# Residue replacements in a nanobody designed against a Bifidobacterium DUF3168 protein

The target is a DUF3168 domain-containing protein from Bifidobacterium, and the sequence used may represent a single domain. The binding site spans helical surfaces and their neighboring loops. The binder is a nanobody (VHH), and both chains are numbered sequentially, without an antibody numbering scheme.

Target sequence: MTPSFPGADPSDMLFRLLSAALPGVDVGWDMPSGDGPKCLIILSPGTCPTPITQHMTVSLSCYATQPDGSCDWVAAAGMFSDGVRALLSHRKTRPLVDAAIQSGPIRRHDGQLGIDYAYGEVLLTVATR

Starting nanobody: EVQLVESGGGLVQAGGSLRLSCAASGFTISSYAGTWYRQAPGKEREWVAAIFASGFTSYADSVKGRFTISRDNSKNTVYLQMNSLKPEDTAVYYCNVRKDDNPFSLKEYWGQGTQVTVSS

Here is the predicted structure of the unmutated complex.
Amino acid sequence: MTPSFPGADPSDMLFRLLSAALPGVDVGWDMPSGDGPKCLIILSPGTCPTPITQHMTVSLSCYATQPDGSCDWVAAAGMFSDGVRALLSHRKTRPLVDAAIQSGPIRRHDGQLGIDYAYGEVLLTVATR
Amino acid sequence: EVQLVESGGGLVQAGGSLRLSCAASGFTISSYAGTWYRQAPGKEREWVAAIFASGFTSYADSVKGRFTISRDNSKNTVYLQMNSLKPEDTAVYYCNVRKDDNPFSLKEYWGQGTQVTVSS
């Protein structure tokens, strides 16, 4: 994460929204190490379209497995969809000025874990003050 | 007033089945994730299963393949079908909903709990 953002830091709000929408899912900013469903969040700073706003991209990487350890795509994609819904339903809640889906869910392969996951991005617009 | 009421618990022999119900009033349960937790005596409360607003489901590893969570929107009720029950499943089962209307002050609601006892 860039240490100096002109916009307000939405991280706590994003974590709370995603955690509430996805009970039983290990939501975090670093890849969780335990078993069970996971949602990895990455927040990336972007450009400032006006003097009082900043774009930021939040990516969601959602992992779910079948009992045999293989990808449960329906669950992973559903997890992504519910996470995005929670963010979009609060797209006007400070510090957010707007939120919109940019991409996903896209099925990707995680070479380290050896499983597929659901990936996508939400574009945030945050107030600078 | 928001209220969650669990029912369907009881005593059953190992290998048997039970169906738990969580009836919601005061809100539309399908707008939020519905979740089951359980707590055995002397142990911490543990997550069991969730049905999310979109309708997809997720399960703890210890119950996958044996338990099925579902929802009936017309009855505003979430269910937990428990099959192939083991003595280790003995616990009080709780229904939980987190309402995310205010992300800085989450509202969390619990039912009273329903006892499930599995005899060997």
């Amino acid at each position: 994460m860039t240490p100096s953002f002109p916009g307000a830091d939405p991280s706590d709000m994003l974590f709370r929204l995603l955690s509430a929408a996805l009970p039983g899912v290990d939501v975090g900013w670093d890849m969780p190490s335990g078993d069970g469903p996971k949602c990895l969040i990455i927040l990336s700073p972007g450009t400032c379209p006006t003097p009082i706003t900043q774009h930021m991209t939040v990516s969601l990487s959602c992992y779910a497995t079948q009992p045999d350890g293989s990808c449960d795509w329906v669950a992973a994609a559903g997890m992504f969809s519910d996470g995005v819904r929670a963010l979009l339903s609060h797209r006007k809640t400070r510090p957010l000025v707007d939120a919109a889906i940019q991409s996903g869910p896209i099925r990707r392969h995680d070479g380290q874990l050896g499983i597929d996951y659901a990936y996508g991005e939400v574009l945030l617009t945050v107030a600078t003050r | 007033e928001v209220q969650l009421v669990e029912s369907g618990g009881g005593l059953v022999q190992a290998g048997g089945s039970l169906r738990l119900s969580c009836a919601a009033s005061g809100f539309t349960i399908s707008s939020y994730a519905g979740t089951w937790y359980r707590q055995a005596p002397g142990k911490e409360r543990e997550w069991v299963a969730a049905i999310f607003a979109s309708g997809f489901t997720s399960y703890a590893d210890s119950v996958k393949g044996r338990f099925t969570i579902s929802r009936d929107n017309s009855k505003n009720t979430v269910y937990l079908q428990m099959n192939s029950l083991k003595p280790e499943d003995t616990a009080v089962y709780y229904c939980n909903v987190r309402k995310d209307d205010n992300p800085f002050s989450l509202k969390e609601y619990w039912g009273q709990g329903t006892q499930v006892t599995v005899s060997s």

All structures and binding outcomes here are computational predictions, and none has been measured.

At the start, the binder's CDR1 residues A33 and T35 rest on target P23, with framework W47 on target G24. CDR2 meets target L22, P23, A75, G78 and D82, while CDR3 reaches target M13, L17, A20, H90 and T93. Each trial modifies the best design so far, called the baseline. Replacements always refer to the binder.

## 1. P103G

Variant P103G, scored against the target, shows a large predicted loss in affinity. In the baseline, this CDR3 proline lies against target M13, L17, H90 and T93. Glycine removes the ring and frees the backbone, either of which could explain why the variant has no reliable bound pose.

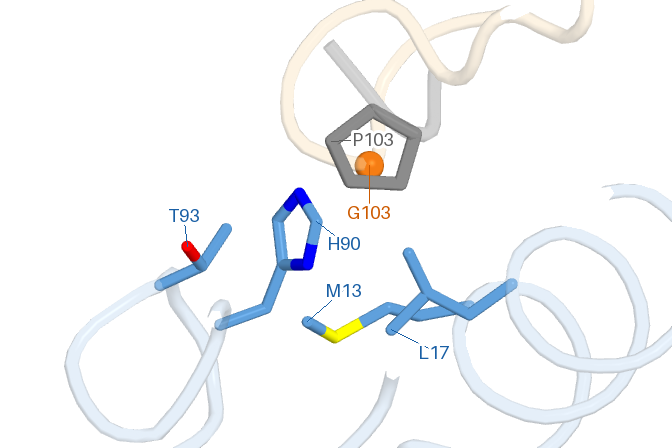
P103G is shown beside target M13, L17, H90 and T93, with the old side chain gray, the new one orange and target residues blue, as in all close-ups. Here and below, any dashes link polar atoms that lie close in one sampled model; the discussion ignores those that don't recur across predictions.

## 2. D100I

The D100I variant is predicted to bind less strongly than the baseline. The CDR3 aspartate takes part in a backbone hydrogen bond with target H90. Isoleucine substitutes a branched hydrocarbon for the acid, and its contacts are unknown because the complex is not modelled with confidence.

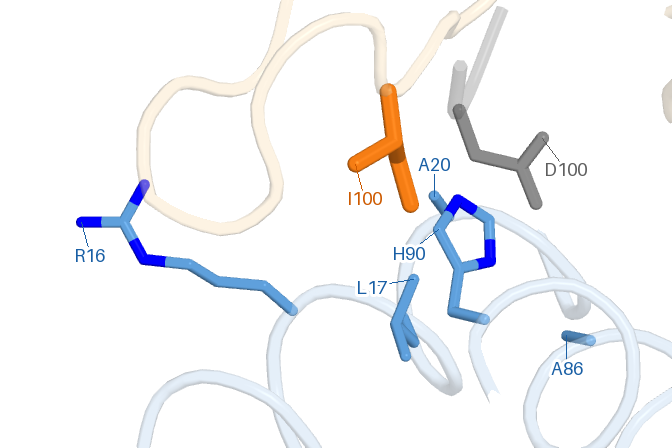
D100I is shown with target R16, L17, A20, A86 and H90.

## 3. S54N, F56S and D101T

Where S54N, F56S and D101T are made together, predicted affinity falls sharply. In CDR2, S54 hydrogen-bonds to target D82 and F56 covers target A75 and G78, while D101 in CDR3 only grazes target H90. No dependable pose remains, and the cost cannot be assigned to one replacement.

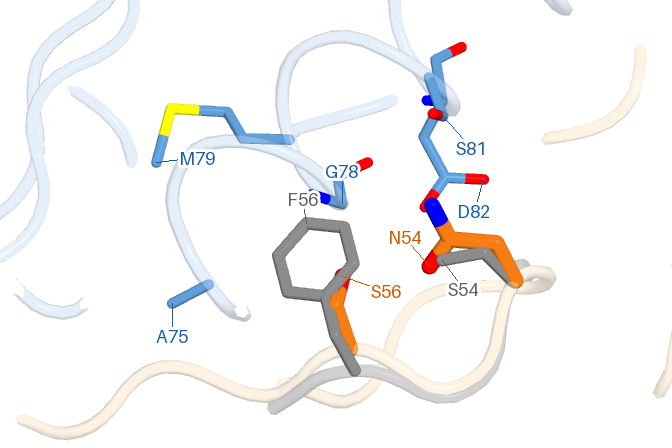
F56S and S54N are overlaid on the baseline pose, near target A75, G78, M79, S81 and D82.

## 4. D101R

Variant D101R brings a large loss in computed affinity, with no credible pose. The aspartate's marginal contact with target H90 does not explain so large an effect. A long, positive side chain may alter the shape of CDR3 or sit poorly near the site's arginines.

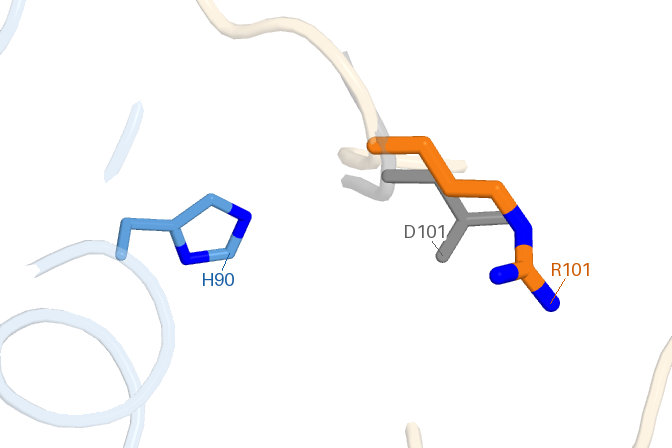
D101R is shown beside target H90.

## 5. P103T

With P103T, the nanobody is expected to bind far less strongly than the baseline. Threonine offers more bulk than glycine, yet the complex is again uncertain. In this form of CDR3, it apparently cannot stand in for proline against target M13, L17, H90 and T93.

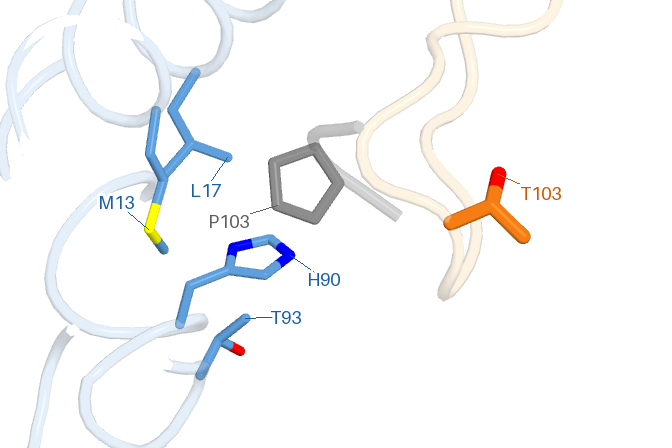
P103T is overlaid on the baseline pose, near target M13, L17, H90 and T93.

## 6. F56V, K99M and F104G

Where F56V, K99M and F104G are combined, predicted affinity climbs. Valine keeps the CDR2 contacts with target A75 and G78, suggesting that a compact nonpolar group suffices against these small helix residues. In CDR3, neither lysine nor methionine at 99 engages the target steadily, and position 104 trades packing on target M13 for a glancing contact with R16. Binder F52 also gains target M79. The individual contributions are unresolved, and all three replacements enter the baseline.

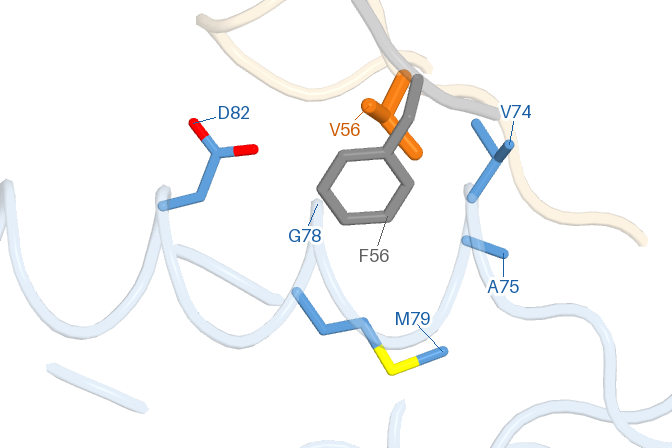
F56V is shown with target V74, A75, G78, M79 and D82.

## 7. I29V, F52A and V56S

The variant carrying I29V, F52A and V56S shows a large predicted loss in affinity. I29 in CDR1 has no stable target contact, but F52 spans target L22, P23, V25 and M79, and V56 covers target A75 and G78. Stripping nonpolar surface from both CDR2 positions plausibly explains the lack of a reliable pose, although neither is tested alone.

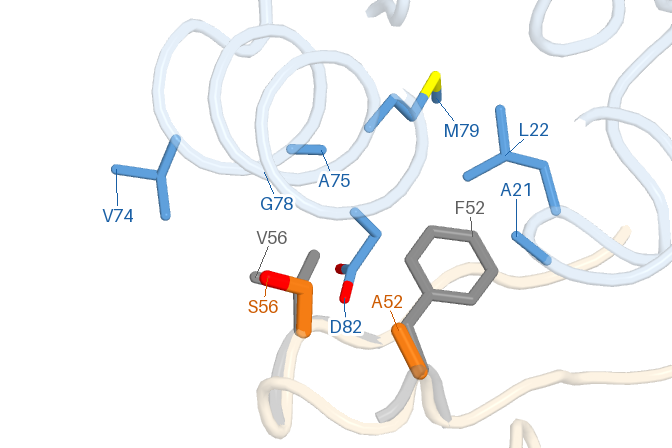
F52A and V56S are overlaid on the baseline pose, near target A21, L22, V74, A75, G78, M79 and D82.

## 8. D100E

The D100E variant is predicted to bind much less strongly than the baseline. D100 now forms a salt bridge with target R85 alongside its backbone hydrogen bond with H90. Glutamate keeps the charge but yields no trustworthy pose, so shape and reach may matter more here than charge alone.

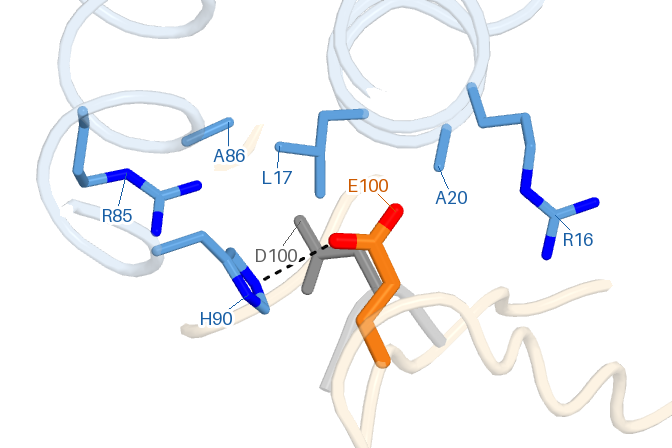
D100E is shown with target R16, L17, A20, R85, A86 and H90.

## 9. A53I

Where A53I is made, computed affinity rises. Both side chains at this CDR2 position only brush target D82 and R85, so direct contact does not explain the gain. Elsewhere, binder W47 gains packing on target P37, and binder R98 hydrogen-bonds to the backbone of target S19, which suggests a subtle reseating. A53I is carried forward.

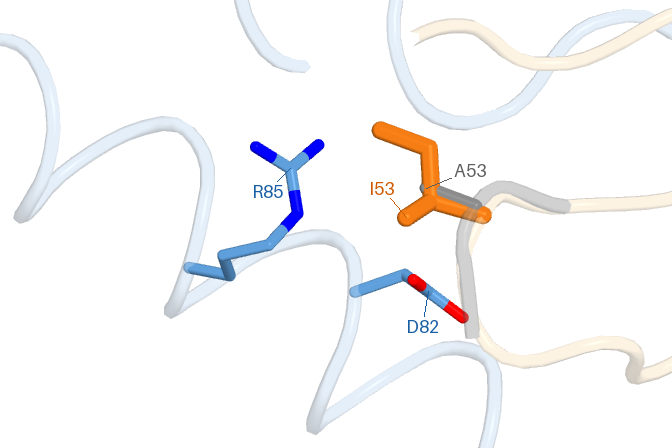
A53I is shown beside target D82 and R85.

## 10. F52N, S54G and G104L

Scored against the target, the variant with F52N, S54G and G104L shows a large predicted drop in affinity. It loses the ring that covers target L22, P23, M79 and D82, and the serine hydroxyl beside D82. It also adds bulk where G104 skims target R16. The resulting pose is unreliable, and any of the three could contribute.

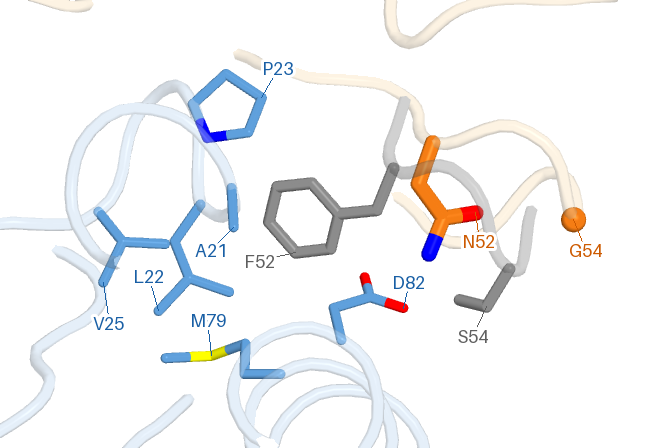
F52N and S54G are shown with target A21, L22, P23, V25, M79 and D82.

## 11. A33P

The A33P variant is expected to bind more strongly than the baseline. Alanine at this CDR1 position contacts target P23, whereas proline contacts both P23 and A21. The ring probably fills more of this nonpolar patch and may also stiffen the backbone. A33P joins the baseline.

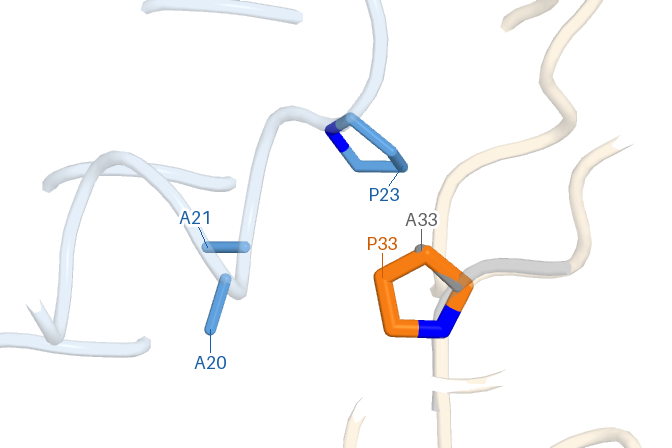
A33P is shown with target A20, A21 and P23.

## 12. N102D

Where N102D is made, predicted affinity is essentially preserved. Neither residue at this CDR3 position holds a persistent target contact, consistent with the added charge having little effect. The baseline keeps asparagine.

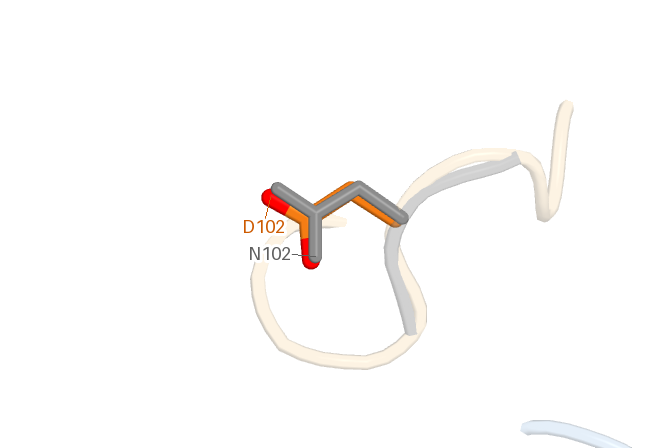
N102D is shown with no target residue close enough to draw.

## 13. F52N, I53H and P103E

Combining F52N, I53H and P103E gives a large loss in computed affinity and no dependable pose. Polar residues displace the F52 ring and I53, which now packs against target R85. The variant also gives up P103, with its packing on target M13, L17, H90 and T93 and its backbone hydrogen bond to R16. These effects cannot be separated.

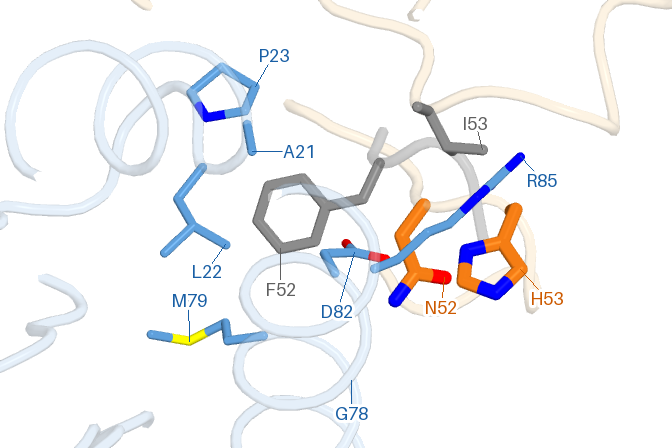
F52N and I53H are shown with target A21, L22, P23, G78, M79, D82 and R85.

## 14. D101S

With D101S, predicted binding is far weaker than for the baseline. The light contact with target H90 disappears, as does the backbone hydrogen bond between binder D100 and H90. Binder F52 and V56 lose target D82 and G78, respectively, although binder G104 gains a backbone hydrogen bond to target R16. Position 101 thus seems to act indirectly, perhaps through loop conformation.

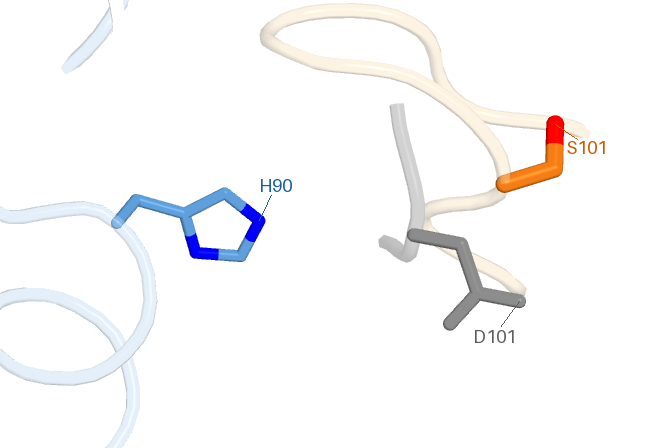
D101S is shown beside target H90.

## 15. P103H

Where P103H is made, predicted affinity drops steeply. Histidine retains none of the proline's target contacts. Binder D100 loses its bond with target H90, instead forming a salt bridge with R16 and packing on L17, while binder G104 gains a backbone hydrogen bond to target R16. This rearrangement apparently fails to compensate for the lost packing.

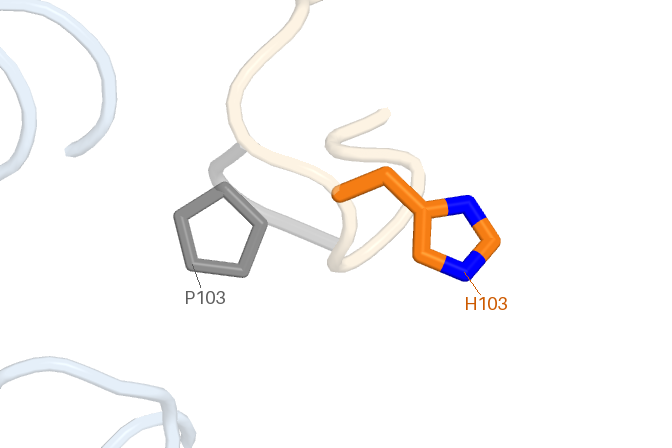
P103H is shown with the baseline binder overlaid on the variant's pose and no target residue close enough to draw.

## 16. S58N, D100I and P103D

The variant with S58N, D100I and P103D shows a predicted gain in affinity, and its pose shifts. In CDR2, S58 only grazes target P37, whereas asparagine hydrogen-bonds to the backbone of target P23 and G24. I100 packs on target R16, L17 and H90 and keeps the backbone bond with H90. D103 leaves the proline's site and lightly touches target T93 and R94.

Binder N102 gains a backbone-to-backbone hydrogen bond with target R94, and binder W47 and F52 gain target P23 and V25, respectively. Binder T35, W47 and K64 lose their respective contacts with target P23, P37 and T65.

D100I alone was unfavorable in the starting design. Here isoleucine may be taking over surface vacated by proline, although N58 and the earlier replacements could also account for the difference. All three are carried forward.

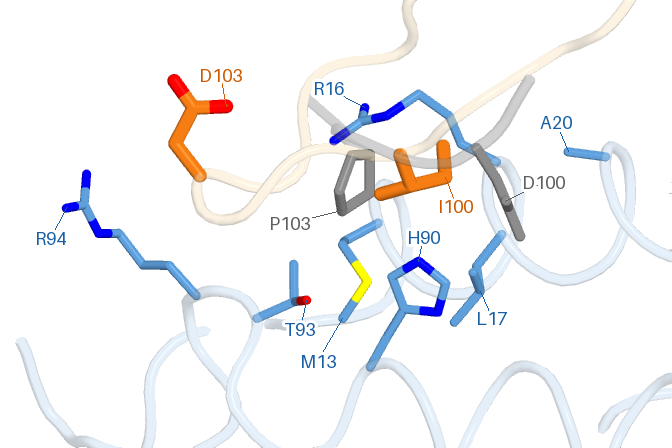
D100I and P103D are shown with target M13, R16, L17, A20, H90, T93 and R94.

## 17. S54K, N58W and I100D

The variant bearing S54K, N58W and I100D is predicted to bind far less strongly than the baseline. Bulky residues replace S54, which fits against target G78 and bonds to D82, and N58, which bonds to the target loop backbone. Aspartate removes the nonpolar side chain lying on target R16, L17 and H90. No convincing pose emerges, and no single cause is isolated.

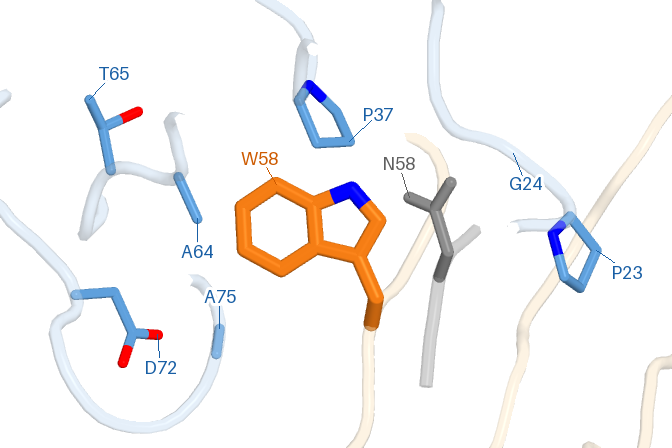
N58W is shown with target P23, G24, P37, A64, T65, D72 and A75.

## 18. D101Q

Where D101Q is made, computed affinity holds roughly steady. Both residues just reach target T93, although binder I100 loses its backbone bond with target H90. The contrast with the earlier replacements at 101 may reflect glutamine itself or the altered CDR3. The baseline keeps aspartate.

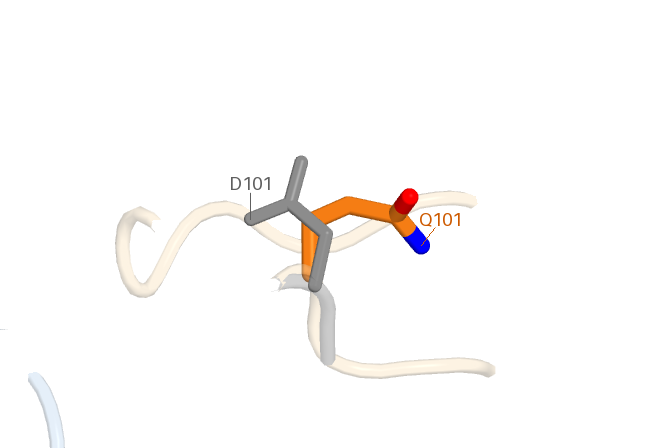
D101Q is shown with no target residue close enough to draw.

## The final design and what the target favors

The best design is that of trial 16, carrying A33P, A53I, F56V, S58N, K99M, D100I, P103D and F104G. Its predicted binding is far stronger than that of the starting nanobody, and its interface is modelled with confidence.

Final nanobody: EVQLVESGGGLVQAGGSLRLSCAASGFTISSYPGTWYRQAPGKEREWVAAIFISGVTNYADSVKGRFTISRDNSKNTVYLQMNSLKPEDTAVYYCNVRMIDNDGSLKEYWGQGTQVTVSS

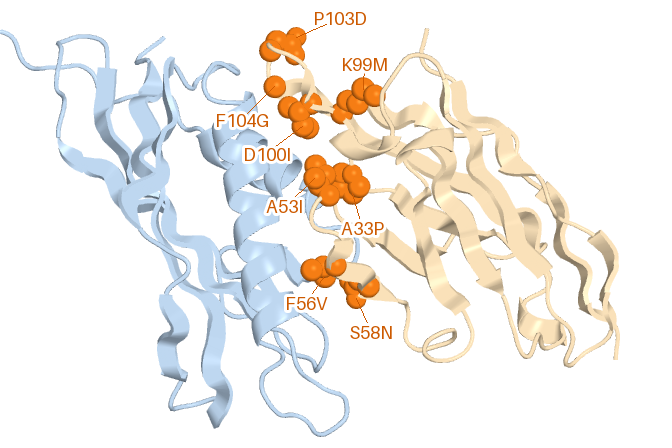
The final complex is shown with the target pale blue, the binder pale orange and side chains that differ from the start as orange spheres.

The predictions favor nonpolar cover around the target's P23 loop, supplied by binder P33, W47, A50 and the aromatic F52, with an amide at 58 bonding to the loop backbone. Along the target helix bearing A75, G78, D82 and R85, they favor a compact hydrophobe at binder position 56, a small hydrogen-bonding serine at 54 and isoleucine at 53. Only the preferences for P33 and I53 rest on single replacements.

In CDR3, the predictions favor a nonpolar side chain against target L17 and H90, provided first by P103 and finally by I100. Binder R98 packs on target A20, and binder N102 and G104 add backbone hydrogen bonds with target R94 and R16, respectively.

They disfavor removing P103 without other nonpolar cover for that patch, and lengthening D100 to glutamate. Combinations that remove the F52 ring, replace S54 or put serine at 56 also fare poorly. Position 101 calls for caution despite its sparse contacts, since arginine and serine both carry large predicted costs in the designs where they are tried.